# A minibinder against a BFN domain: design review

A phenylalanine sits next to last in the target's chain, on a loop that offers its aromatic ring to the binder. The target is a BFN domain-containing protein from Planctomycetota, and the rest of the site is mostly a sheet of strands with charged residues around its edges.

Target sequence: MMIEMVLSRIVTSDKRETQLIWLKEREGERSFAILIGPCEARAIEYHIKKFPTPRPLTHDLLASVITELNCQLERIEITELKNGIYFARLIIRQDGEVVEVDSRPSDAIALALRHNSPIFCAEKVIEEAAQFP

Starting binder: QKTIEEKLKELEELIEEFRKKYGDNPSEAELGKLFTSAFKRFIGIASGDYQPSDNEKDPKKKRENRLLLPLMVDRIAEKFGIQ

In silico complex, binder last:
């Protein structure tokens, strides 16, 4: 079962490369943290904080490619937590057909924010991610 | 309401419990579980938009959460050598 999520927080620091985001159920109380890299964290933070840049960042470019190819990013889905690694996919509509593109959750979220696409997570992933006392 | 120092002391206890279960070299997903547990216990559940204190209307509590969360993240990152 897919559960709609929202990005509830990003925590960044110049002291380290690894950064942190939180996802929370849109209409529930479950939440979990994902550790992400510096480039994706910057892309997320830049969008949220509306920082202007003179040239597009990588994720701005990717979002534009989707639009310029007349595709729609309908949603992203976080689908598995397997061997300590999160898996996601982009659900892209092209000419009435669905194309699924493998992605890290961080990249998928950066794109979803730019396209205002909903974020979904498999309930099994939410349950696995929250398992600690 | 507990002080920030008291919460950080309790965080140390949570970190030690985590270390007993997952050891000294947890995966990023396992570390995510620690961050998740710490967030829920000491900050609370956010309302869903980009700021984790959106459900918190009290300005003093919002400020405390803004101070506490980076401290908690720094403490965990230091403990596990997160680059």

The structures and outcomes here are all computed, and none comes from a laboratory measurement. Target residues are labelled as such, and all others belong to the binder.

The binder has three helices. The first meets target Phe132, the second runs across the sheet, and the third reaches target Val11 and Arg16. Each trial mutates the template, the best design so far, and mutations carry forward only when the variant improves on it.

## The aromatic tail and the arginine loop

Trial 1 puts serine in place of Tyr22, methionine in place of Phe35 and alanine in place of Asp74. Tyr22 rests on target Phe132 and hydrogen-bonds to the backbone of target Gln131, Phe35 covers target Leu20 and Leu35, and Asp74 forms a salt bridge with target Arg16. As a result of these mutations, much of the predicted affinity is lost. No reliable pose emerges. Removing aromatic packing and a charge pair together probably weakens several parts of the interface.

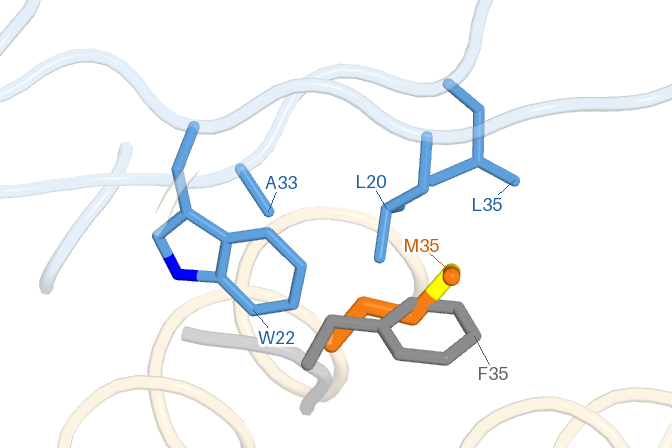
Methionine in place of Phe35, overlaid on the earlier pose by target Leu20, Trp22 and Leu35, with the old side chain gray, the new orange and the target blue. Only one of the repeated predictions is pictured each time, with dashes for its possible hydrogen bonds; the discussion ignores those that don't recur across predictions.

Trial 2 puts lysine in place of Glu17, which grazes target Phe132, and tryptophan in place of Phe18, which lies against it. Under this pair, predicted affinity goes down. The binder's placement becomes uncertain, so crowding by the larger ring and the charge reversal both remain possible causes.

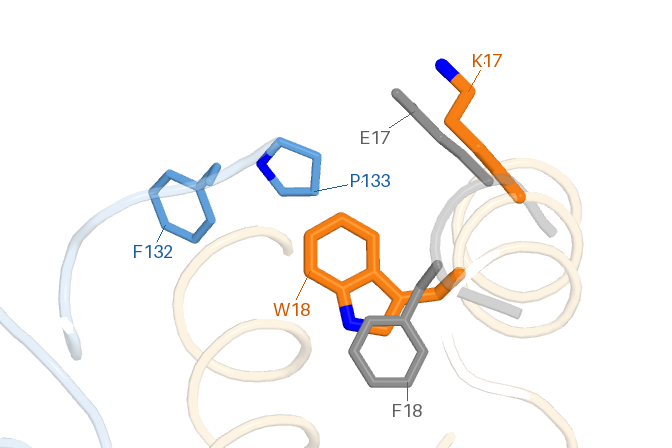
Tryptophan in place of Phe18 and lysine in place of Glu17, with target Phe132 and Pro133.

Trial 3 has lysine in place of Leu14, tyrosine in place of Phe18 and asparagine in place of Asp74. Leu14 and Phe18 contact target Phe132, while Asp74 pairs with target Arg16. With these applied, binding is predicted to be greatly reduced. There is no dependable pose, but polar groups may suit the ring poorly, and asparagine cannot form a salt bridge.

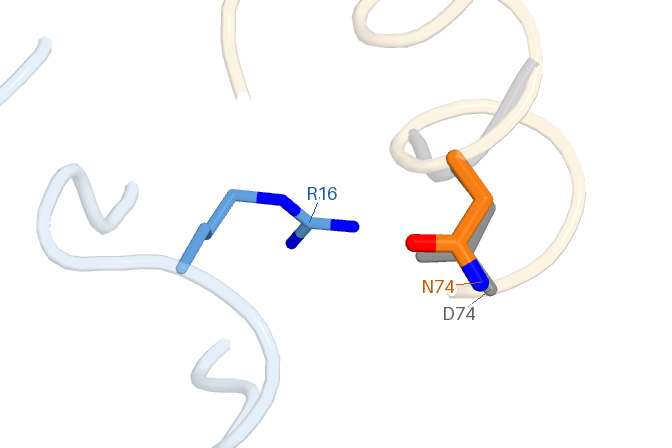
Asparagine in place of Asp74, overlaid on the earlier pose by target Arg16.

Trial 4 puts alanine in place of Gly48, a loop residue skimming target Val6, Leu7 and Ser8, and leucine in place of Ala77, which touches target Arg16. Against the template, the pair is expected to lose heavily on binding. The complex is too uncertain to explain why, though the loop may need glycine's flexibility.

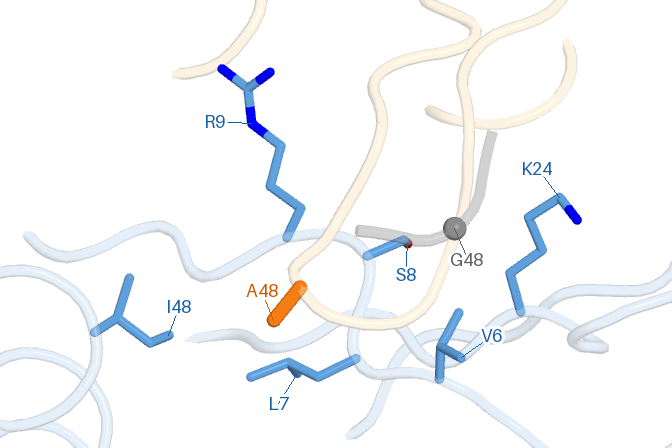
Alanine in place of Gly48, overlaid on the earlier pose by target Val6, Leu7, Ser8 and Lys24.

Trial 5 has leucine in place of Ser37, tryptophan in place of Asp74 and leucine in place of Gln83. Ser37 touches target Phe132 and hydrogen-bonds to the backbone of target Pro133. Asp74 pairs with target Arg16, and the Gln83 backbone bonds to target Glu17 and Thr18. In a word, the prediction is worse, and by a wide margin. No trustworthy pose results, leaving the added bulk and the missing acid as plausible causes.

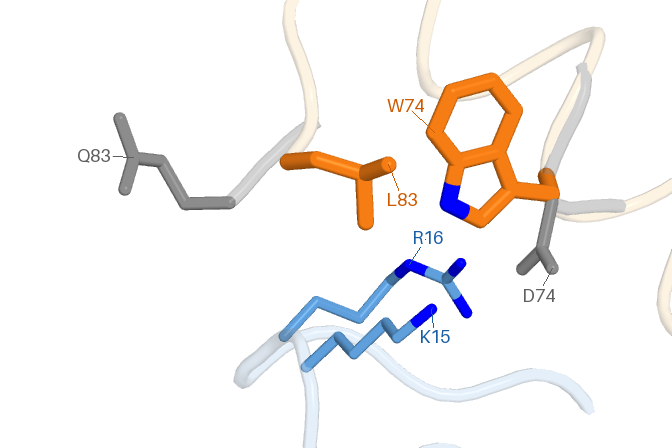
Leucine in place of Gln83 and tryptophan in place of Asp74, overlaid on the earlier pose by target Lys15 and Arg16.

Trial 6 puts alanine in place of Ser37, beside target Phe132 and Pro133, and leucine in place of Ala77, beside target Arg16. For this variant, the modelled strength of binding grows, and it becomes the template. Ala37 gives up the hydrogen bond but still touches target Phe132, where Glu17 gains contact and Lys21 loses it. Leu77 lies against target Arg16. Alanine may stabilize helix 2 and leucine may cover more of the arginine's hydrocarbon stem, but their shares cannot be separated.

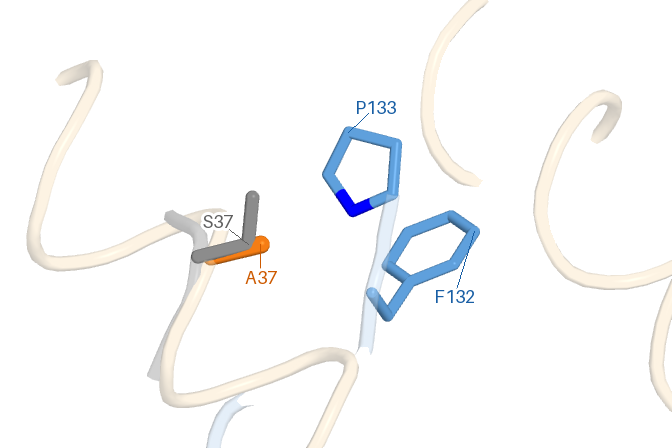
Alanine in place of Ser37, with target Phe132 and Pro133.

## The face of the sheet

Trial 7 puts phenylalanine in place of Tyr50, a loop residue resting on target Leu7 and Ile48. As a result, predicted affinity is neither gained nor lost, and the template keeps tyrosine. The new ring meets target Ser8 and Lys24 instead, apparently an even trade that suggests the hydroxyl matters little.

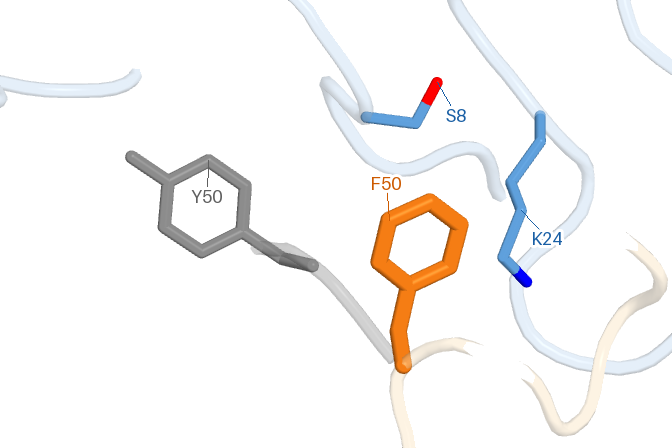
Phenylalanine in place of Tyr50 by target Ser8 and Lys24, with the old binder overlaid on the new pose.

Trial 8 has glutamine in place of Glu17, isoleucine in place of Thr36 and asparagine in place of Lys40. Glu17 touches target Phe132, and Lys40 grazes target Trp22. Thr36 sits on target Trp22 and Phe32 and hydrogen-bonds to the backbone of target Ala33. Under these mutations, computed affinity goes down sharply. Ile36 touches more of the target but cannot make that side-chain bond, while Gln17 and Asn40 make only glancing contact. Leaving a strand's backbone without its partner may cost more than the extra packing repays.

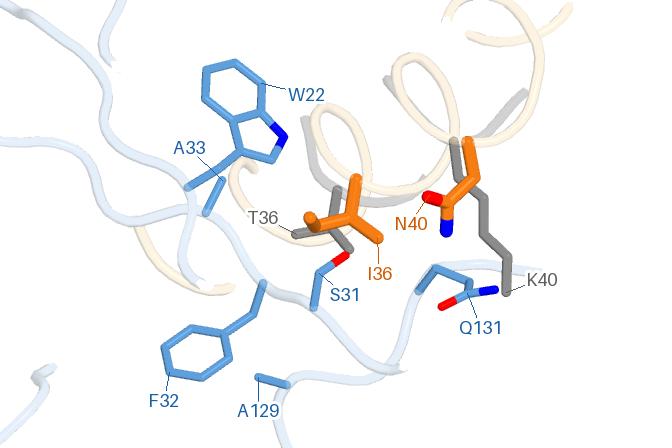
Isoleucine in place of Thr36 and asparagine in place of Lys40, with target Trp22, Phe32, Ala33 and Gln131.

Trial 9 puts histidine in place of Phe39, which rests on target Val11 and Trp22 from helix 2. With this applied, binding is predicted to be enhanced, and the mutation joins the template. His39 stays against target Trp22 and hydrogen-bonds to target Arg9, while Lys33 gains a salt bridge with target Glu128. A polar ring plausibly suits this border between aromatic and charged surface, though the advantage may depend on the surrounding residues.

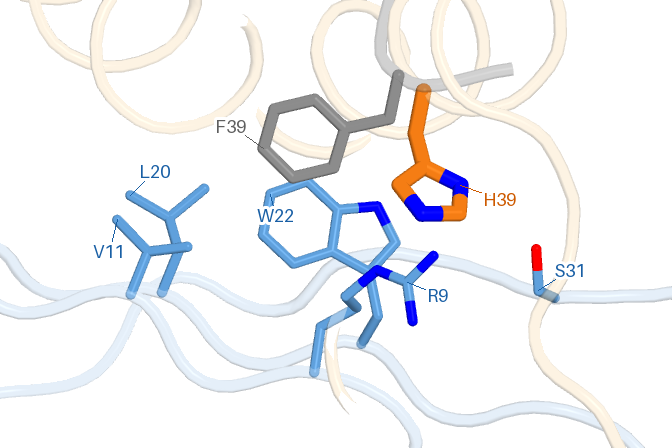
Histidine in place of Phe39, with target Arg9, Val11 and Trp22.

## The binder's long loop and its flanking helices

Trial 10 has isoleucine in place of Phe18 and arginine in place of both Gly48 and Gln51. Phe18 contacts target Phe132, Gly48 skims target Val6 and Lys24, and the Gln51 backbone bonds to target Arg9. Against the template, this set is expected to lose badly on binding. Neither new arginine finds a lasting partner. Ile18 still meets target Phe132, but Glu17 and Tyr22 no longer pack there. Looser packing and positive charge near a basic patch may both contribute.

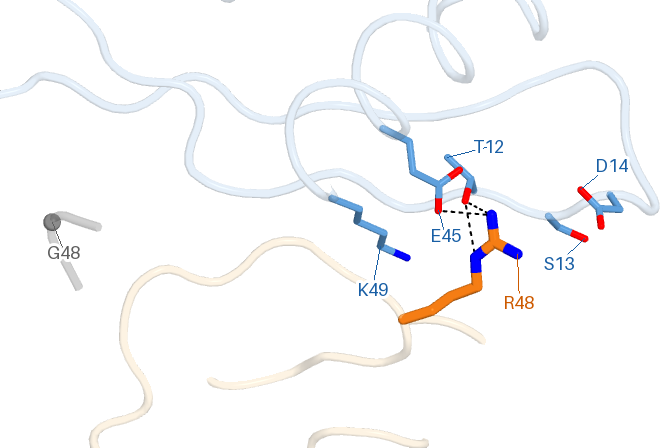
Arginine in place of Gly48, with target Asp14, Glu45 and Lys49 and the old binder overlaid on the new pose.

Trial 11 puts glycine in place of Ser47 and aspartate in place of Pro70, residues that only brush target Lys24 and Val11, respectively. Summed up briefly, the prediction is far worse. The binder adopts a different pose, with Asp70 hydrogen-bonding to target Glu17 and Thr18, and Gly47 to target Gly84. These new bonds seem a poor substitute for the original fit.

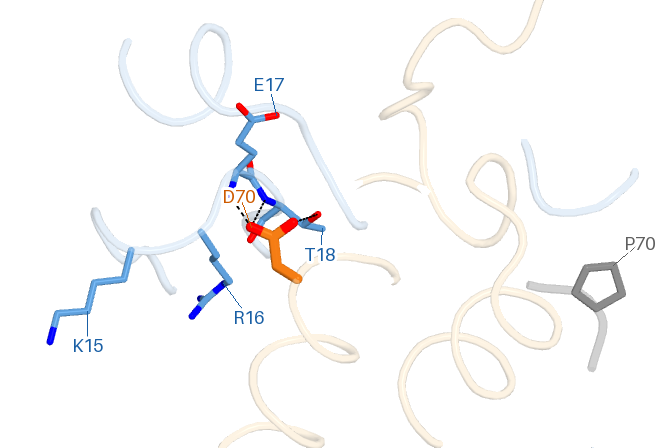
Aspartate in place of Pro70 by target Arg16, Glu17 and Thr18, with the old binder overlaid on the new pose.

Trial 12 has phenylalanine in place of Leu34, alanine in place of Ile43 and methionine in place of Tyr50. Leu34 grazes target Phe132, Ile43 grazes target Arg9, and Tyr50 rests on target Leu7 and Ile48. For this variant, the modelled strength of binding shrinks greatly. Phe34 settles against target Phe132 while Leu14 and Glu17 lose it, and neither Ala43 nor Met50 holds a contact. The new ring may displace helix 1 just as the loop loses its aromatic anchor.

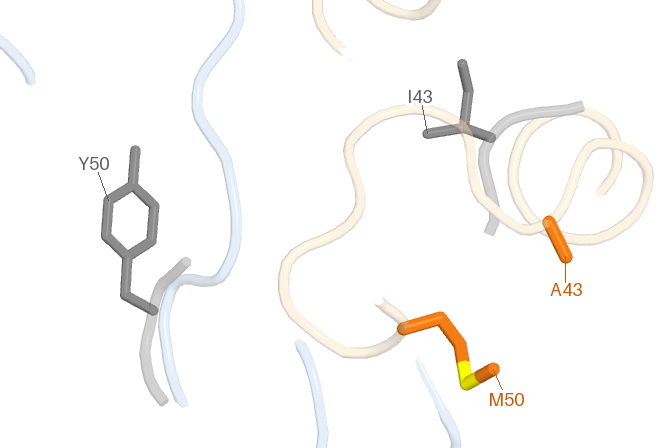
Methionine in place of Tyr50 and alanine in place of Ile43, with the old binder overlaid on the new pose and no target residue near enough to draw.

## The binder's C-terminus and central helix

Trial 13 puts valine in place of Ile82, which touches target Thr18, and asparagine in place of Gln83, whose backbone bonds to the same threonine. As a result, a great deal of predicted affinity is lost. No reliable pose is found, and the contacts do not explain so large a response to conservative mutations.

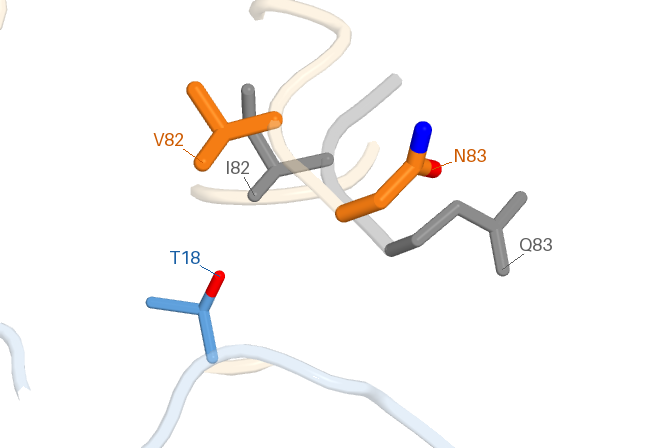
Asparagine in place of Gln83 and valine in place of Ile82, with target Thr18.

Trial 14 has tyrosine in place of Gly32, aspartate in place of Ile43 and lysine in place of Gln51. Gly32 skims target Ala33 and Leu35, while Ile43 brushes target Arg9 and the Gln51 backbone bonds to it. Under these mutations, computed affinity goes down steeply. The pose is uncertain, but tyrosine may not fit where glycine lets helix 2 approach the sheet.

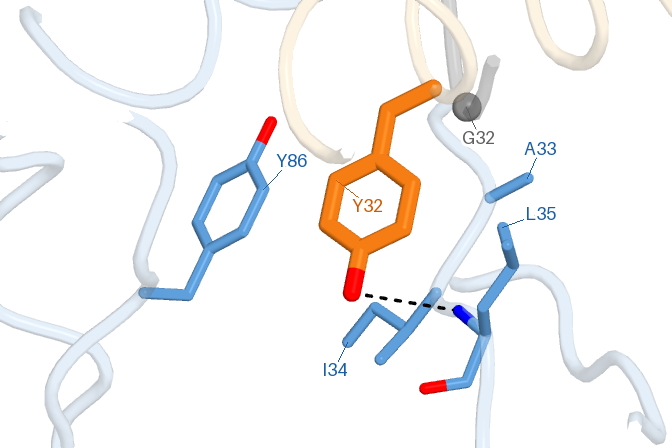
Tyrosine in place of Gly32, with target Ala33, Ile34, Leu35 and Tyr86.

Trial 15 has methionine in place of Lys33, arginine in place of Lys40 and asparagine in place of Gln83. Lys33 pairs with target Glu128, Lys40 has no consistent partner, and the Gln83 backbone bonds to target Thr18. With these applied, binding is predicted to be enhanced, and all three enter the template.

Met33 lies on target Ala129 and Gln131, Arg40 hydrogen-bonds to the backbone of target Phe132, and Asn83 keeps the backbone bonding. Nearby, Leu34 closes onto target Phe132 and Arg41 bonds to the backbone of target Pro133. A fuller grip on the target's tail probably outweighs the lost salt bridge, although no single mutation can take the credit.

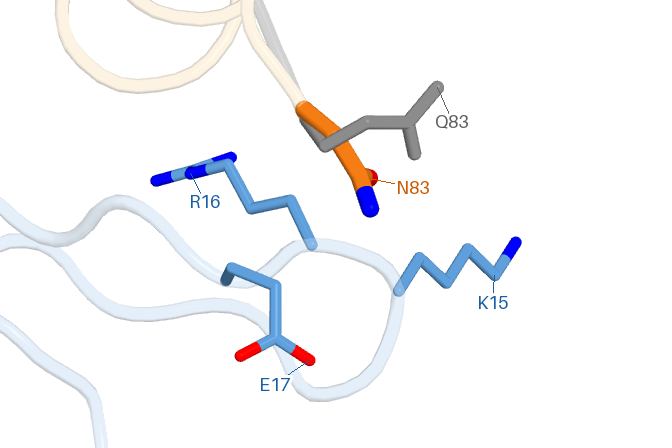
Asparagine in place of Gln83, with target Lys15, Arg16 and Glu17.

## The sheet's tryptophan and the third helix

Trial 16 has phenylalanine in place of His39, glutamate in place of Asp74 and valine in place of Ile82. The old residues meet target Trp22, Arg16 and Thr18, respectively. Against the template, the set is expected to tie on binding, and it is not kept. Phe39 touches target Arg9 and Trp22, Glu74 preserves the salt bridge, and Val82 still reaches target Thr18. His39 in this template already lacks its bond to target Arg9, which may explain why phenylalanine is tolerated.

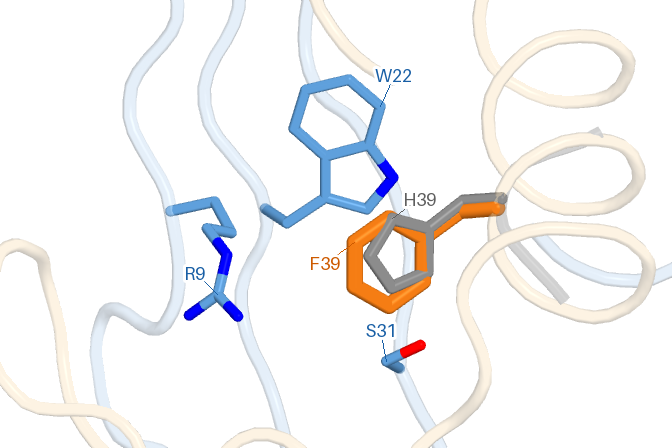
Phenylalanine in place of His39, with target Arg9, Trp22 and Ser31.

Trial 17 puts aspartate in place of Val73, which covers target Val11 and Leu20, and tryptophan in place of Leu77, which touches target Arg16 and Thr18. In short, the prediction is much worse. Asp73 hardly reaches the sheet. Trp77 extends to target Leu20 and Leu35, but Leu69 loses target Val11 and Trp22. A charge on this hydrophobic patch, with a bulky neighbor, probably unseats helix 3.

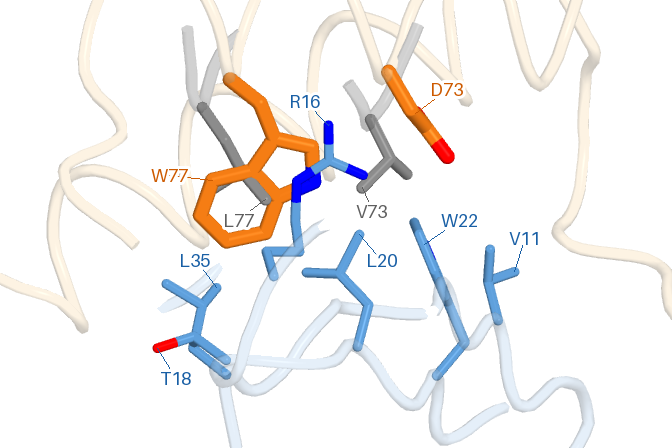
Tryptophan in place of Leu77 and aspartate in place of Val73, with target Val11, Arg16, Thr18 and Leu20.

Trial 18 puts phenylalanine in place of His39, which rests on target Trp22, and alanine in place of Gly48, which has no lasting contact. For this variant, the modelled strength of binding shrinks. Phe39 again meets target Arg9 and Trp22, and Ala48 only brushes the target. Tyr50 loses target Leu7, and Arg41 loses its bond to target Pro133. Since Phe39 is tolerated in trial 16, a loop disturbed by alanine is the likelier cause, though neither trial isolates it.

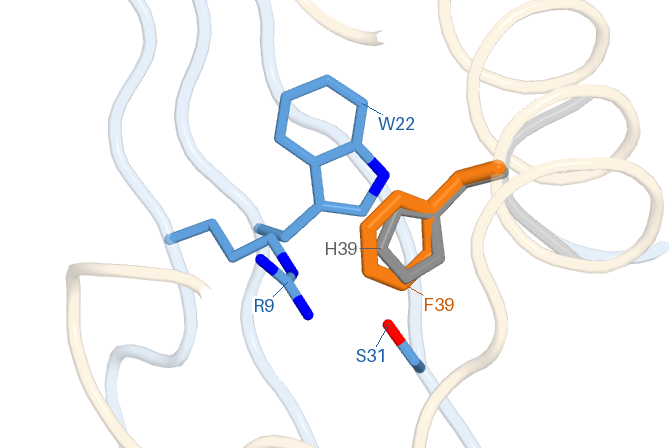
Phenylalanine in place of His39, beside target Arg9, Trp22 and Ser31.

## The interface as a whole

The best design comes from trial 15 and is predicted to bind far better than the start. It carries Met33, Ala37, His39, Arg40, Leu77 and Asn83.

Final binder: QKTIEEKLKELEELIEEFRKKYGDNPSEAELGMLFTAAHRRFIGIASGDYQPSDNEKDPKKKRENRLLLPLMVDRILEKFGIN

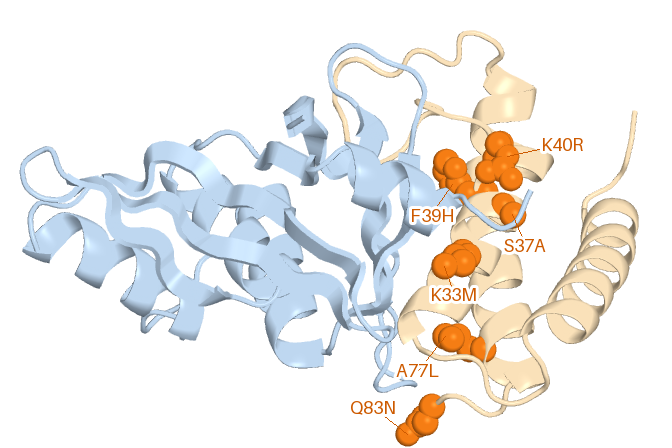
The final complex, with the target pale blue, the binder pale orange and side chains that differ from the start as orange spheres.

The predictions favor a largely nonpolar cradle for target Phe132, built from Leu14, Phe18, Tyr22, Leu34 and a small Ala37. Met33 packs alongside, while Arg40 and Arg41 hydrogen-bond to the tail's backbone. On the sheet, the favored arrangement has hydrophobic side chains at binder positions 35, 69 and 73, a hydrogen-bonding threonine at 36, and a ring at 39 against target Trp22. Binder position 50 accepts tyrosine or phenylalanine. Target Arg16 appears best served by an acid at binder position 74 with leucine at 77, while the binder's terminal backbone pairs with target Thr18.

The predictions disfavor variants that remove that acid, put charge at binder positions 14, 70 or 73, replace Gly32 or Gly48, or crowd target Phe132 with larger rings. These warnings come from combined mutations, so each marks a likely risk rather than an isolated effect.